Scientist: The surface our nanobody covers is mostly loop, with a little helix and strand, and it mixes aromatic side chains with charged ones. It belongs to a DUF779 domain-containing protein from Helicobacter.

The target sequence is: MRVLLMGVPKVILTEEARALIQELKASHPDFIFYQSCGCCDGSVVYVYDRADFKLGDNDICLGSVGGVEFYMHKNQYAYQKHTQLILSVKPIEASEYSLEYGMGKSFEIKSRLFTSEELKAIEQEII

The starting nanobody is: EVQLVESGGGVVQPGGSLRLSCVASRISYELYIMAWYRQTPGNQRDWLATIFKTGRTNYADSVKGRFTVSRDNAKNTVYLQMNSLRPEDTALYYCRDVQYDYWGQGTLVTVSS

Predicted complex (target, then binder):
């Protein structure tokens, strides 16, 4: 299921994140983002080669950022329906399971609440 | 449910080699992202190596150049080749299915003269 709305995207990216995506595409032409449902931190985003990751029926696509699809479990989406996710970069080594591992920087997710006007637009678009 | 089973541990002299294996208990269970860890008493598990379904690998600095992770998808098996073993490599070695957080029971490696 895809939940990207044209006027109010669920996921957006910073210019630093756009640059890192382009850097990764040079070596990995078909990868995805996956935000895990971590029990302790809850905000870890991973980068996987599509062939390395088993997407299940309960994983939903939130849209594309920089030409790359972004997934999460539907239960986590339900808790985050009212926030916009902002894909950014931190100067900290990535998880050893993530494609950017070894580059000295990693993707991270920040979030903000949608405004009331944005929420109205989202609800009207879904109907 | 899936069980992971490690094997190949044993006693070896310093400088020796061992090859560990990890299999899934169900033949139909496809291994995706797999990792090796080790643990000494009183300490947390240390990550050693990851192998992806595509064959890409990552290694911890402490074992890079001495350990090699590999996989045989036809046999549904992941391996850890350990060379130039040192006494500090003595530990209980685990494989992990990273996506679903399944662990094996571990296989003991002892490096002593």
């Amino acid at each position: 299921m895809r939940v990207l709305l044209m006027g109010v995207p669920k996921v957006i990216l910073t210019e630093e994140a756009r640059a890192l995506i382009q850097e990764l595409k040079a070596s990995h032409p078909d990868f995805i983002f996956y935000q895990s449902c971590g029990c302790c931190d809850g905000s870890v985003v991973y980068v996987y080669d599509r062939a390395d990751f088993k997407l299940g029926d309960n994983d939903i696509c939130l849209g594309s950022v920089g030409g790359v699809e972004f997934y999460m479990h539907k239960n986590q989406y339900a808790y985050q329906k009212h926030t916009q996710l902002i894909l950014s970069v931190k100067p900290i080594e990535a998880s050893e399971y993530s494609l950017e591992y070894g580059m000295g920087k990693s993707f991270e997710i920040k979030s903000r609440l949608f405004t009331s006007e944005e929420l109205k637009a989202i609800e009207q678009e879904i109907i | 449910e899936v069980q992971l089973v490690e094997s190949g541990g044993g006693v070896v002299q310093p400088g020796g080699s061992l090859r560990l294996s990890c299999v899934a208990s169900r033949i139909s269970y496809e291994l995706y992202i797999m990792a090796w860890y080790r643990q000494t008493p009183g300490n947390q598990r240390d990550w050693l190596a990851t192998i992806f379904k595509t064959g890409r690998t990552n290694y911890a600095d402490s074992v890079k150049g001495r350990f090699t992770v590999s996989r045989d998808n036809a046999k549904n098996t992941v391996y850890l080749q350990m060379n130039s073993l040192r006494p500090e490599d003595t530990a209980l070695y685990y494989c992990r299915d990273v996506q679903y957080d399944y662990w094996g029971q571990g296989t003991l490696v002892t490096v002593s003269s």

Numbering runs sequentially along each chain, without an antibody scheme. What kind of evidence do we have?

Colleague: The structures and binding effects all come from computation, not measurement. Each variant makes swaps in the binder and is compared with the baseline, the best design so far.

Scientist: True or false: E30Y, F52Y, Q99N and Y100L together would favor binding.

Colleague: False; predicted binding falls sharply. In the baseline, the binder's F52 in CDR2 rests against target D52 and Y97, and Q99 in CDR3 hydrogen-bonds to the backbone of target K54, which E30 and Y100 only graze. A shorter asparagine might not reach that backbone, but the variant has no reliable pose to show it.

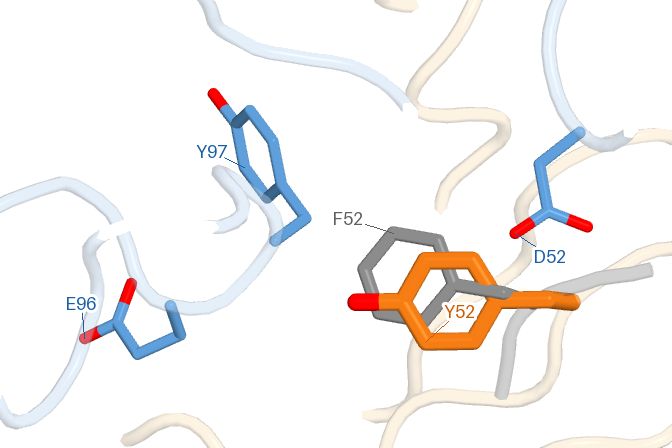
F52Y beside target D52, E96 and Y97, with the old side chain gray, the new one orange and target residues blue. Throughout, dashed lines are the polar contacts of just the one model drawn; the text goes by what most predictions agree on, which may be fewer bonds.

Scientist: Is it true that Y32Q with F52N would leave binding unaffected?

Colleague: No, it is predicted to drop steeply, with no dependable placement of the binder. Y32 in CDR1 lies against target D52, F53 and K54. Trading both binder rings for polar amides probably removes too much packing surface.

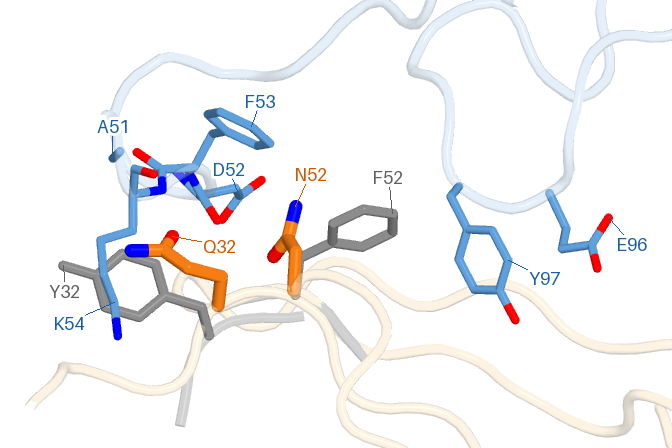
Y32Q and F52N, overlaid on the baseline pose, near target D52, F53, K54 and Y97.

Scientist: What's the likely effect of Y29L with I33R, both in CDR1?

Colleague: Likely a large loss in predicted binding, and the pose becomes uncertain. The binder's Y29 has no steady contact, whereas I33 packs against target Y48. A long, charged arginine may fit poorly there, though the two swaps aren't separated.

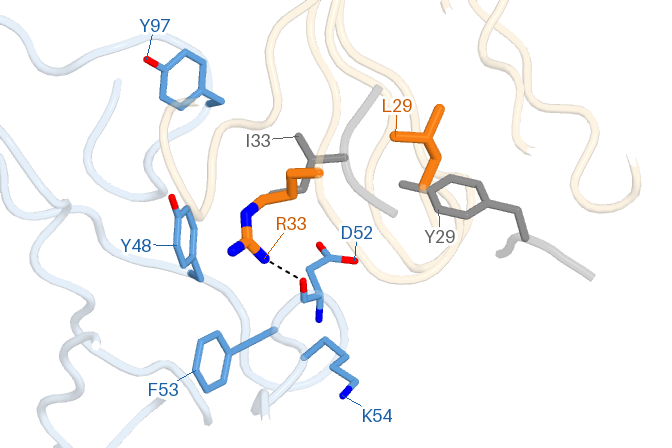
I33R and Y29L with target Y48, F53, K54 and Y97.

Scientist: True or false: T54P alone would favor binding.

Colleague: False; it is predicted to disfavor binding heavily, leaving no convincing pose. The binder's T54 in CDR2 touches target A51 and hydrogen-bonds to target D52 through both backbone and side chain. Proline has neither an amide hydrogen nor a hydroxyl, and its rigidity may also distort the loop.

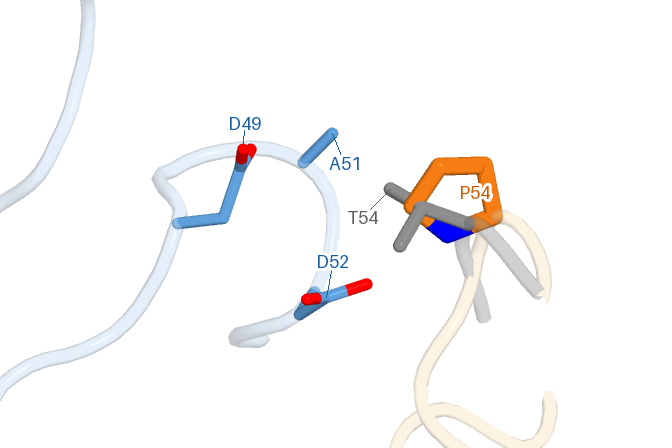
T54P, overlaid on the baseline pose, beside target D49, A51 and D52.

Scientist: Would K53R with Q99E leave binding unaffected?

Colleague: No, the prediction is much weaker binding. The binder's R53 in CDR2 keeps the backbone hydrogen bond to target D52. E99 still touches target F53 but loses both its packing on target K54 and the bond to that residue's backbone. Glutamate lacks glutamine's hydrogen-bond donor, which makes it the likelier cause.

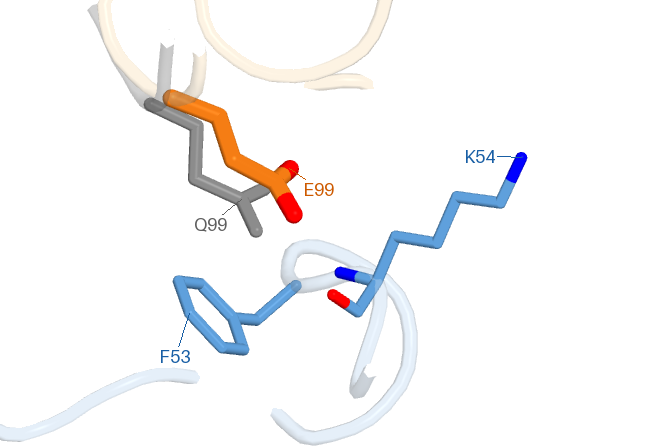
Q99E with target F53 and K54.

Scientist: What should we expect from Y100M in CDR3?

Colleague: No real change in predicted binding. The tyrosine only brushes target K54 and the methionine makes no lasting contact, so little seems to be at stake. The baseline keeps Y100.

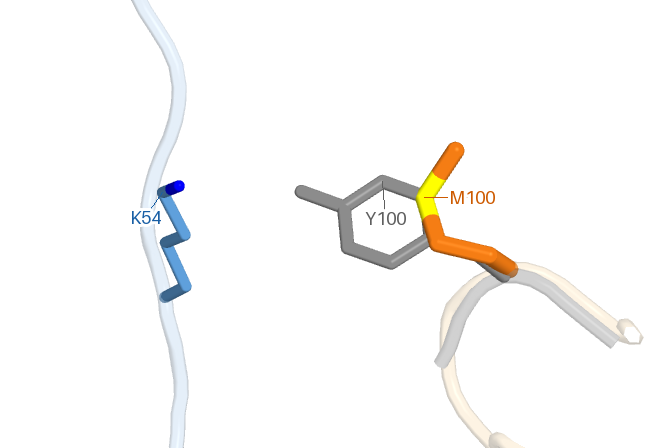
Y100M near target K54.

Scientist: True or false: Y32W, T50I, F52I and Q99W together would favor binding.

Colleague: False; computed binding is far worse, with no trustworthy pose. The binder's T50 and F52 both meet target Y97, while Y32 and Q99 share target F53 and K54. Two tryptophans could crowd that second patch, but any of the four swaps might contribute.

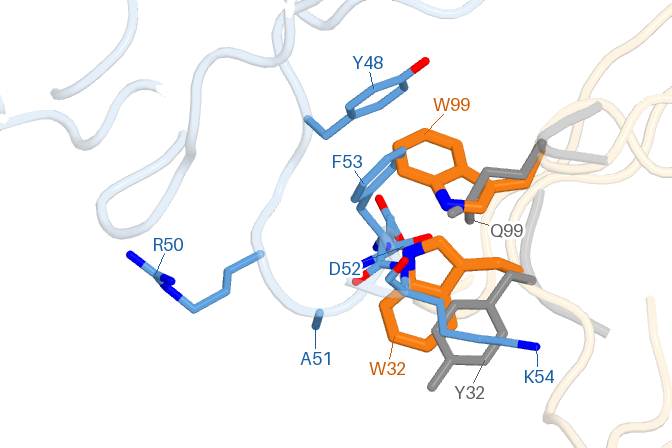
Q99W and Y32W, overlaid on the baseline pose, near target Y48, D52, F53 and K54.

Scientist: Is it true that Y32W and T50I, this time with R56A and N58Y, would leave binding unaffected?

Colleague: No, predicted binding plunges and the pose is unresolved. In CDR2, alanine cannot make R56's salt bridge to target D52, and tyrosine may disrupt N58's hydrogen bond to the backbone of target E96. The two repeated swaps remain suspects too.

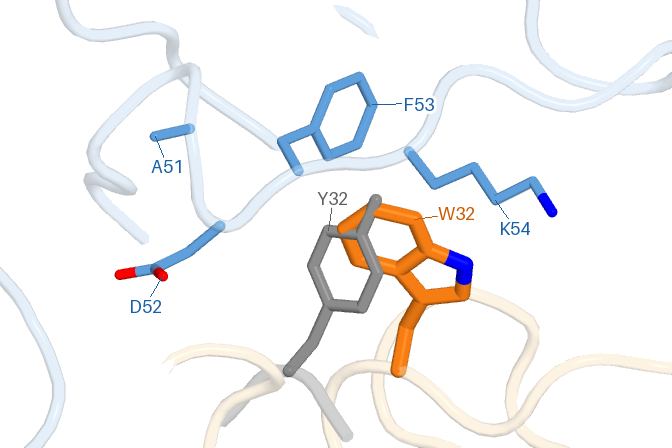
Y32W with target A51, D52, F53 and K54.

Scientist: What's the likely effect of I33L, A35K, F52W and K53I?

Colleague: Likely a major loss in modelled binding, again without a settled pose. The binder's small A35 in CDR1 and its F52 both sit against target Y97, so lysine and tryptophan may overfill that space. The other swaps alter contacts with target Y48 and D52, so the cause stays open.

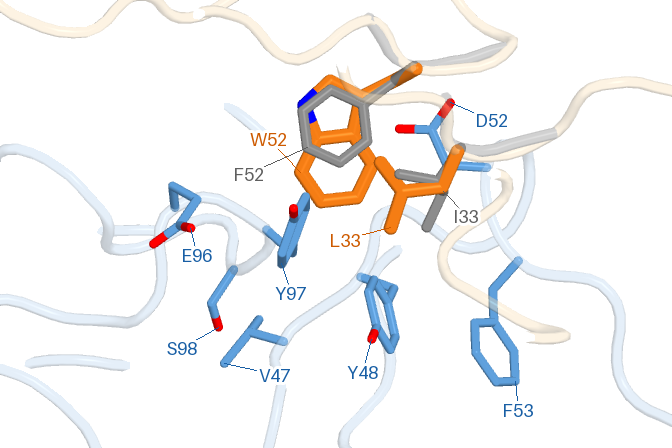
F52W and I33L, overlaid on the baseline pose, near target Y48, D52, F53 and Y97.

Scientist: True or false: Y32T alone would favor binding.

Colleague: False; predicted binding is plainly weaker. Threonine keeps contact with target K54 but loses target D52 and F53, and the binder shifts. Its E30 gains a salt bridge to target K54, while its K53 loses the backbone bond to target D52. Threonine seems too small to span the patch.

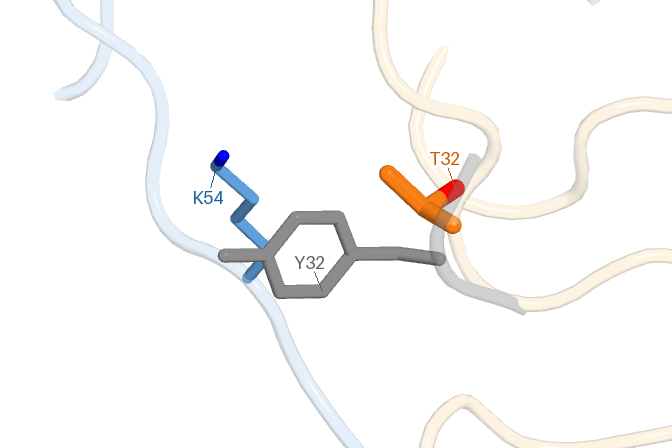
Y32T beside target K54, with the baseline binder overlaid on the variant's pose.

Scientist: Is it true that Y29D with Y59V would leave binding unaffected?

Colleague: No, it is predicted to rise, and this becomes the baseline. Neither binder tyrosine has a steady contact, but D29 forms a salt bridge with target K54, while V59 in CDR2 just skims target Y101. The binder's R56 also gains a salt bridge to target D49, and T50 a hydrogen bond to the backbone of target E96. Pairing an acid with the lysine plausibly helps, though neither swap is tested alone.

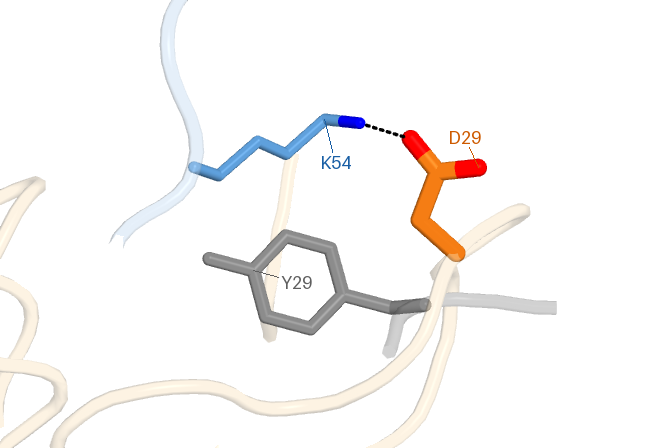
Y29D beside target K54, with the earlier binder overlaid on the variant's pose.

Scientist: What's the likely effect of V98K in CDR3?

Colleague: Likely a gain in predicted binding, so it is carried forward. Lysine packs on target Y97 as valine does, and the binder's I33 now reaches that ring too. Lysine's long hydrocarbon stem can lie along an aromatic face, so closer packing is a reasonable guess. No new salt bridge appears.

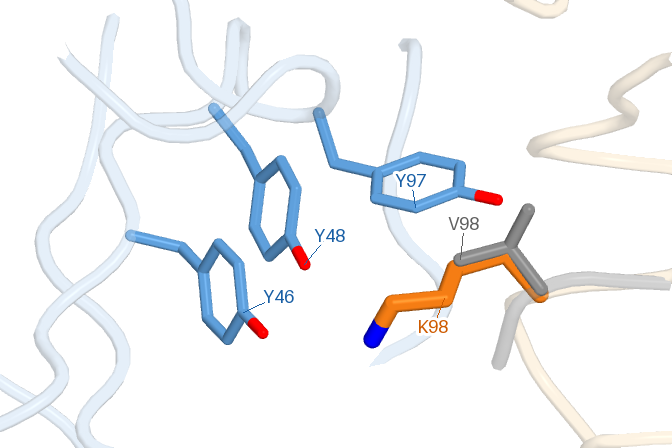
V98K with target Y46, Y48 and Y97.

Scientist: True or false: I33M, T50V, K53R and T54K together would favor binding.

Colleague: True, by the prediction, and all four join the baseline. The binder's flexible M33 keeps target Y48 and exchanges Y97 for F53. V50 stays on target Y97 but gives up the hydrogen bond to target E96. R53 adds packing and a hydrogen bond at target A51, while the binder's new K54 touches A51 and loses threonine's bonds to target D52. The binder's R96 also loses its bond to target Y97. The gains apparently outweigh the losses, but no single swap can be credited.

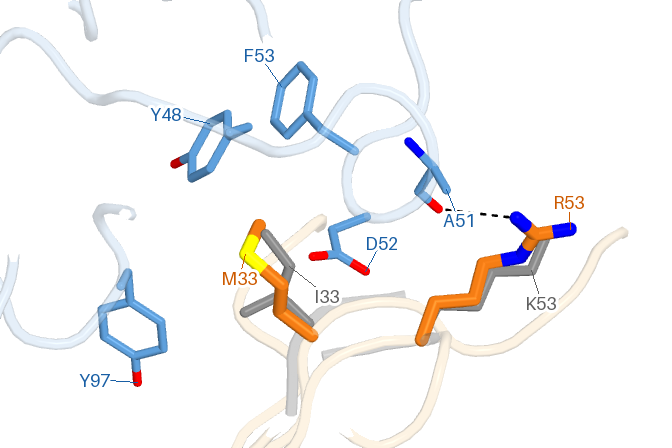
I33M and K53R with target Y48, A51, D52, F53 and Y97.

Scientist: Would F52V with N58P leave binding unaffected?

Colleague: No, a large drop is predicted. The binder's V52 still touches target D52 but no longer reaches Y97. P58 stays against target Y101 but loses the hydrogen bond to the backbone of E96. Weakening the hold on two neighboring target residues probably explains it.

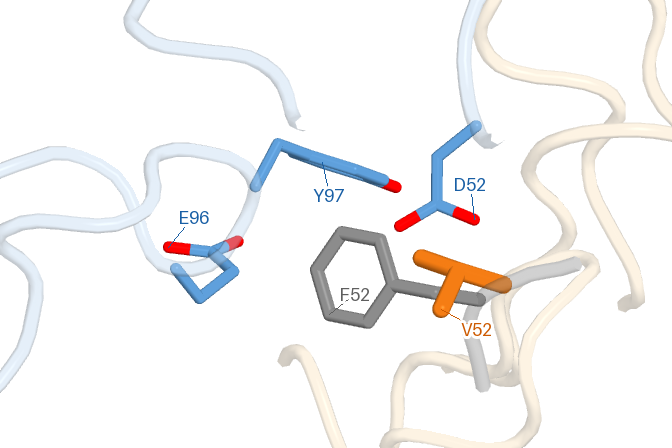
F52V with target D52, E96 and Y97.

Scientist: And the likely effect of F52M with N58I?

Colleague: A clear loss in predicted binding, though a milder one. Methionine preserves the packing on target D52 and Y97, which may soften the fall. Isoleucine touches target Y101 but cannot make asparagine's bond to target E96. The binder's D29 also loses its salt bridge, and R53 its bond to target A51.

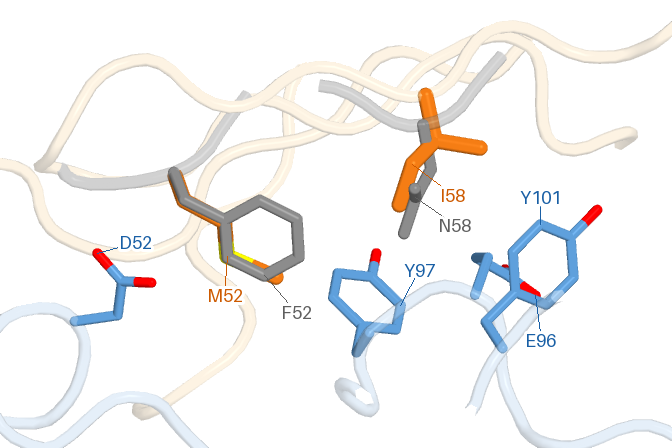
F52M and N58I with target D52, E96, Y97 and Y101.

Scientist: True or false: Y32G, M33I, K98V and Q99D together would favor binding.

Colleague: False; modelled binding is far poorer, and no firm pose emerges. Glycine removes the binder's side chain from target D52, F53 and K54, and aspartate lacks Q99's donor. The other two swaps restore starting residues, removing the M33 that touches target F53 and the K98 that now touches target Y46 as well as Y97. The damage may well be shared.

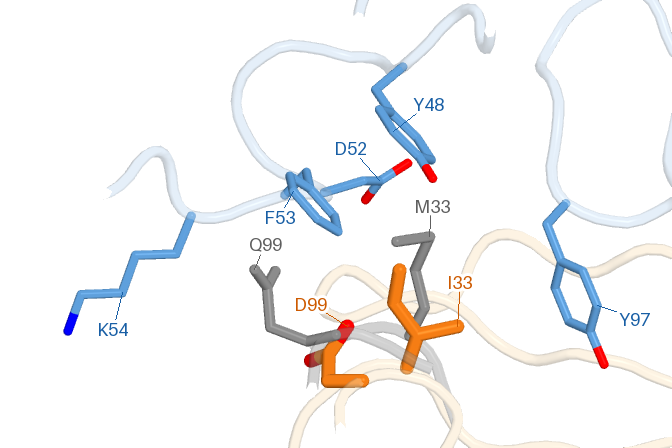
M33I and Q99D with target Y48, F53, K54 and Y97.

Scientist: Is it true that Y32L would leave binding unaffected?

Colleague: Yes, predicted binding is essentially unchanged, so the baseline keeps Y32. Leucine covers the same target D52, F53 and K54, with some reshuffling of contacts elsewhere. Set beside the threonine result, that suggests nonpolar bulk matters here more than a ring or hydroxyl.

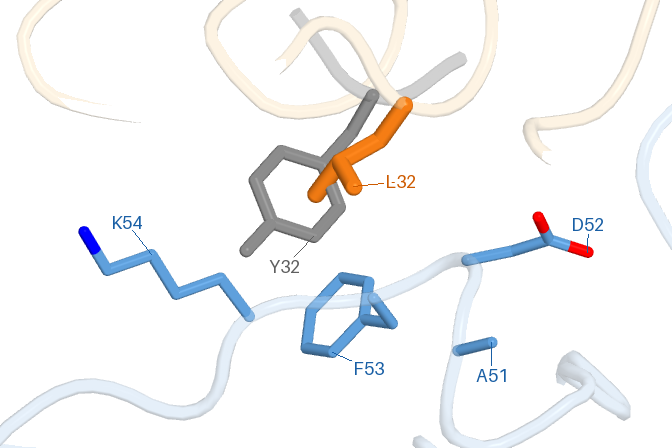
Y32L with target A51, D52, F53 and K54.

Scientist: Which design comes out best overall?

Colleague: The one carrying Y29D, I33M, T50V, K53R, T54K, Y59V and V98K. It is predicted to bind far better than the start, with a confidently modelled interface.

Its sequence is: EVQLVESGGGVVQPGGSLRLSCVASRISDELYMMAWYRQTPGNQRDWLAVIFRKGRTNVADSVKGRFTVSRDNAKNTVYLQMNSLRPEDTALYYCRDKQYDYWGQGTLVTVSS

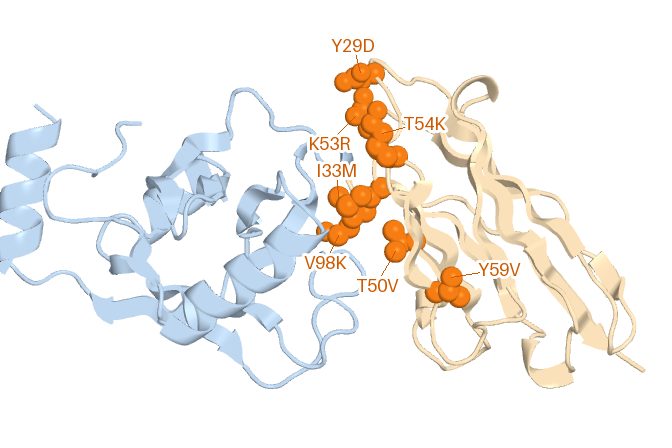
The final complex, with the target pale blue, the binder pale orange and side chains that differ from the start as orange spheres.

Scientist: So what does this target want from a binder?

Colleague: The predictions favor close packing around target Y97, from a small residue at binder position 35, valine at 50, phenylalanine at 52 and lysine at 98, plus a hydrogen bond from framework Y37. Across target D52 to K54 they favor tyrosine or leucine at binder position 32, with methionine at 33 reaching target Y48 and F53.

Around that packing, the favored design pairs binder D29 with target K54 and binder R56 with target D52. Binder R53 bonds to target A51 and D52, and the amides N58 and Q99 bond to the target backbone at E96 and K54. Most of these preferences come from combined swaps, so they are tentative.

The predictions argue most directly against threonine at binder position 32 and proline at 54. They also discourage replacing the binder's F52, N58 or Q99, since every variant that does so fares worse, though always with other swaps alongside.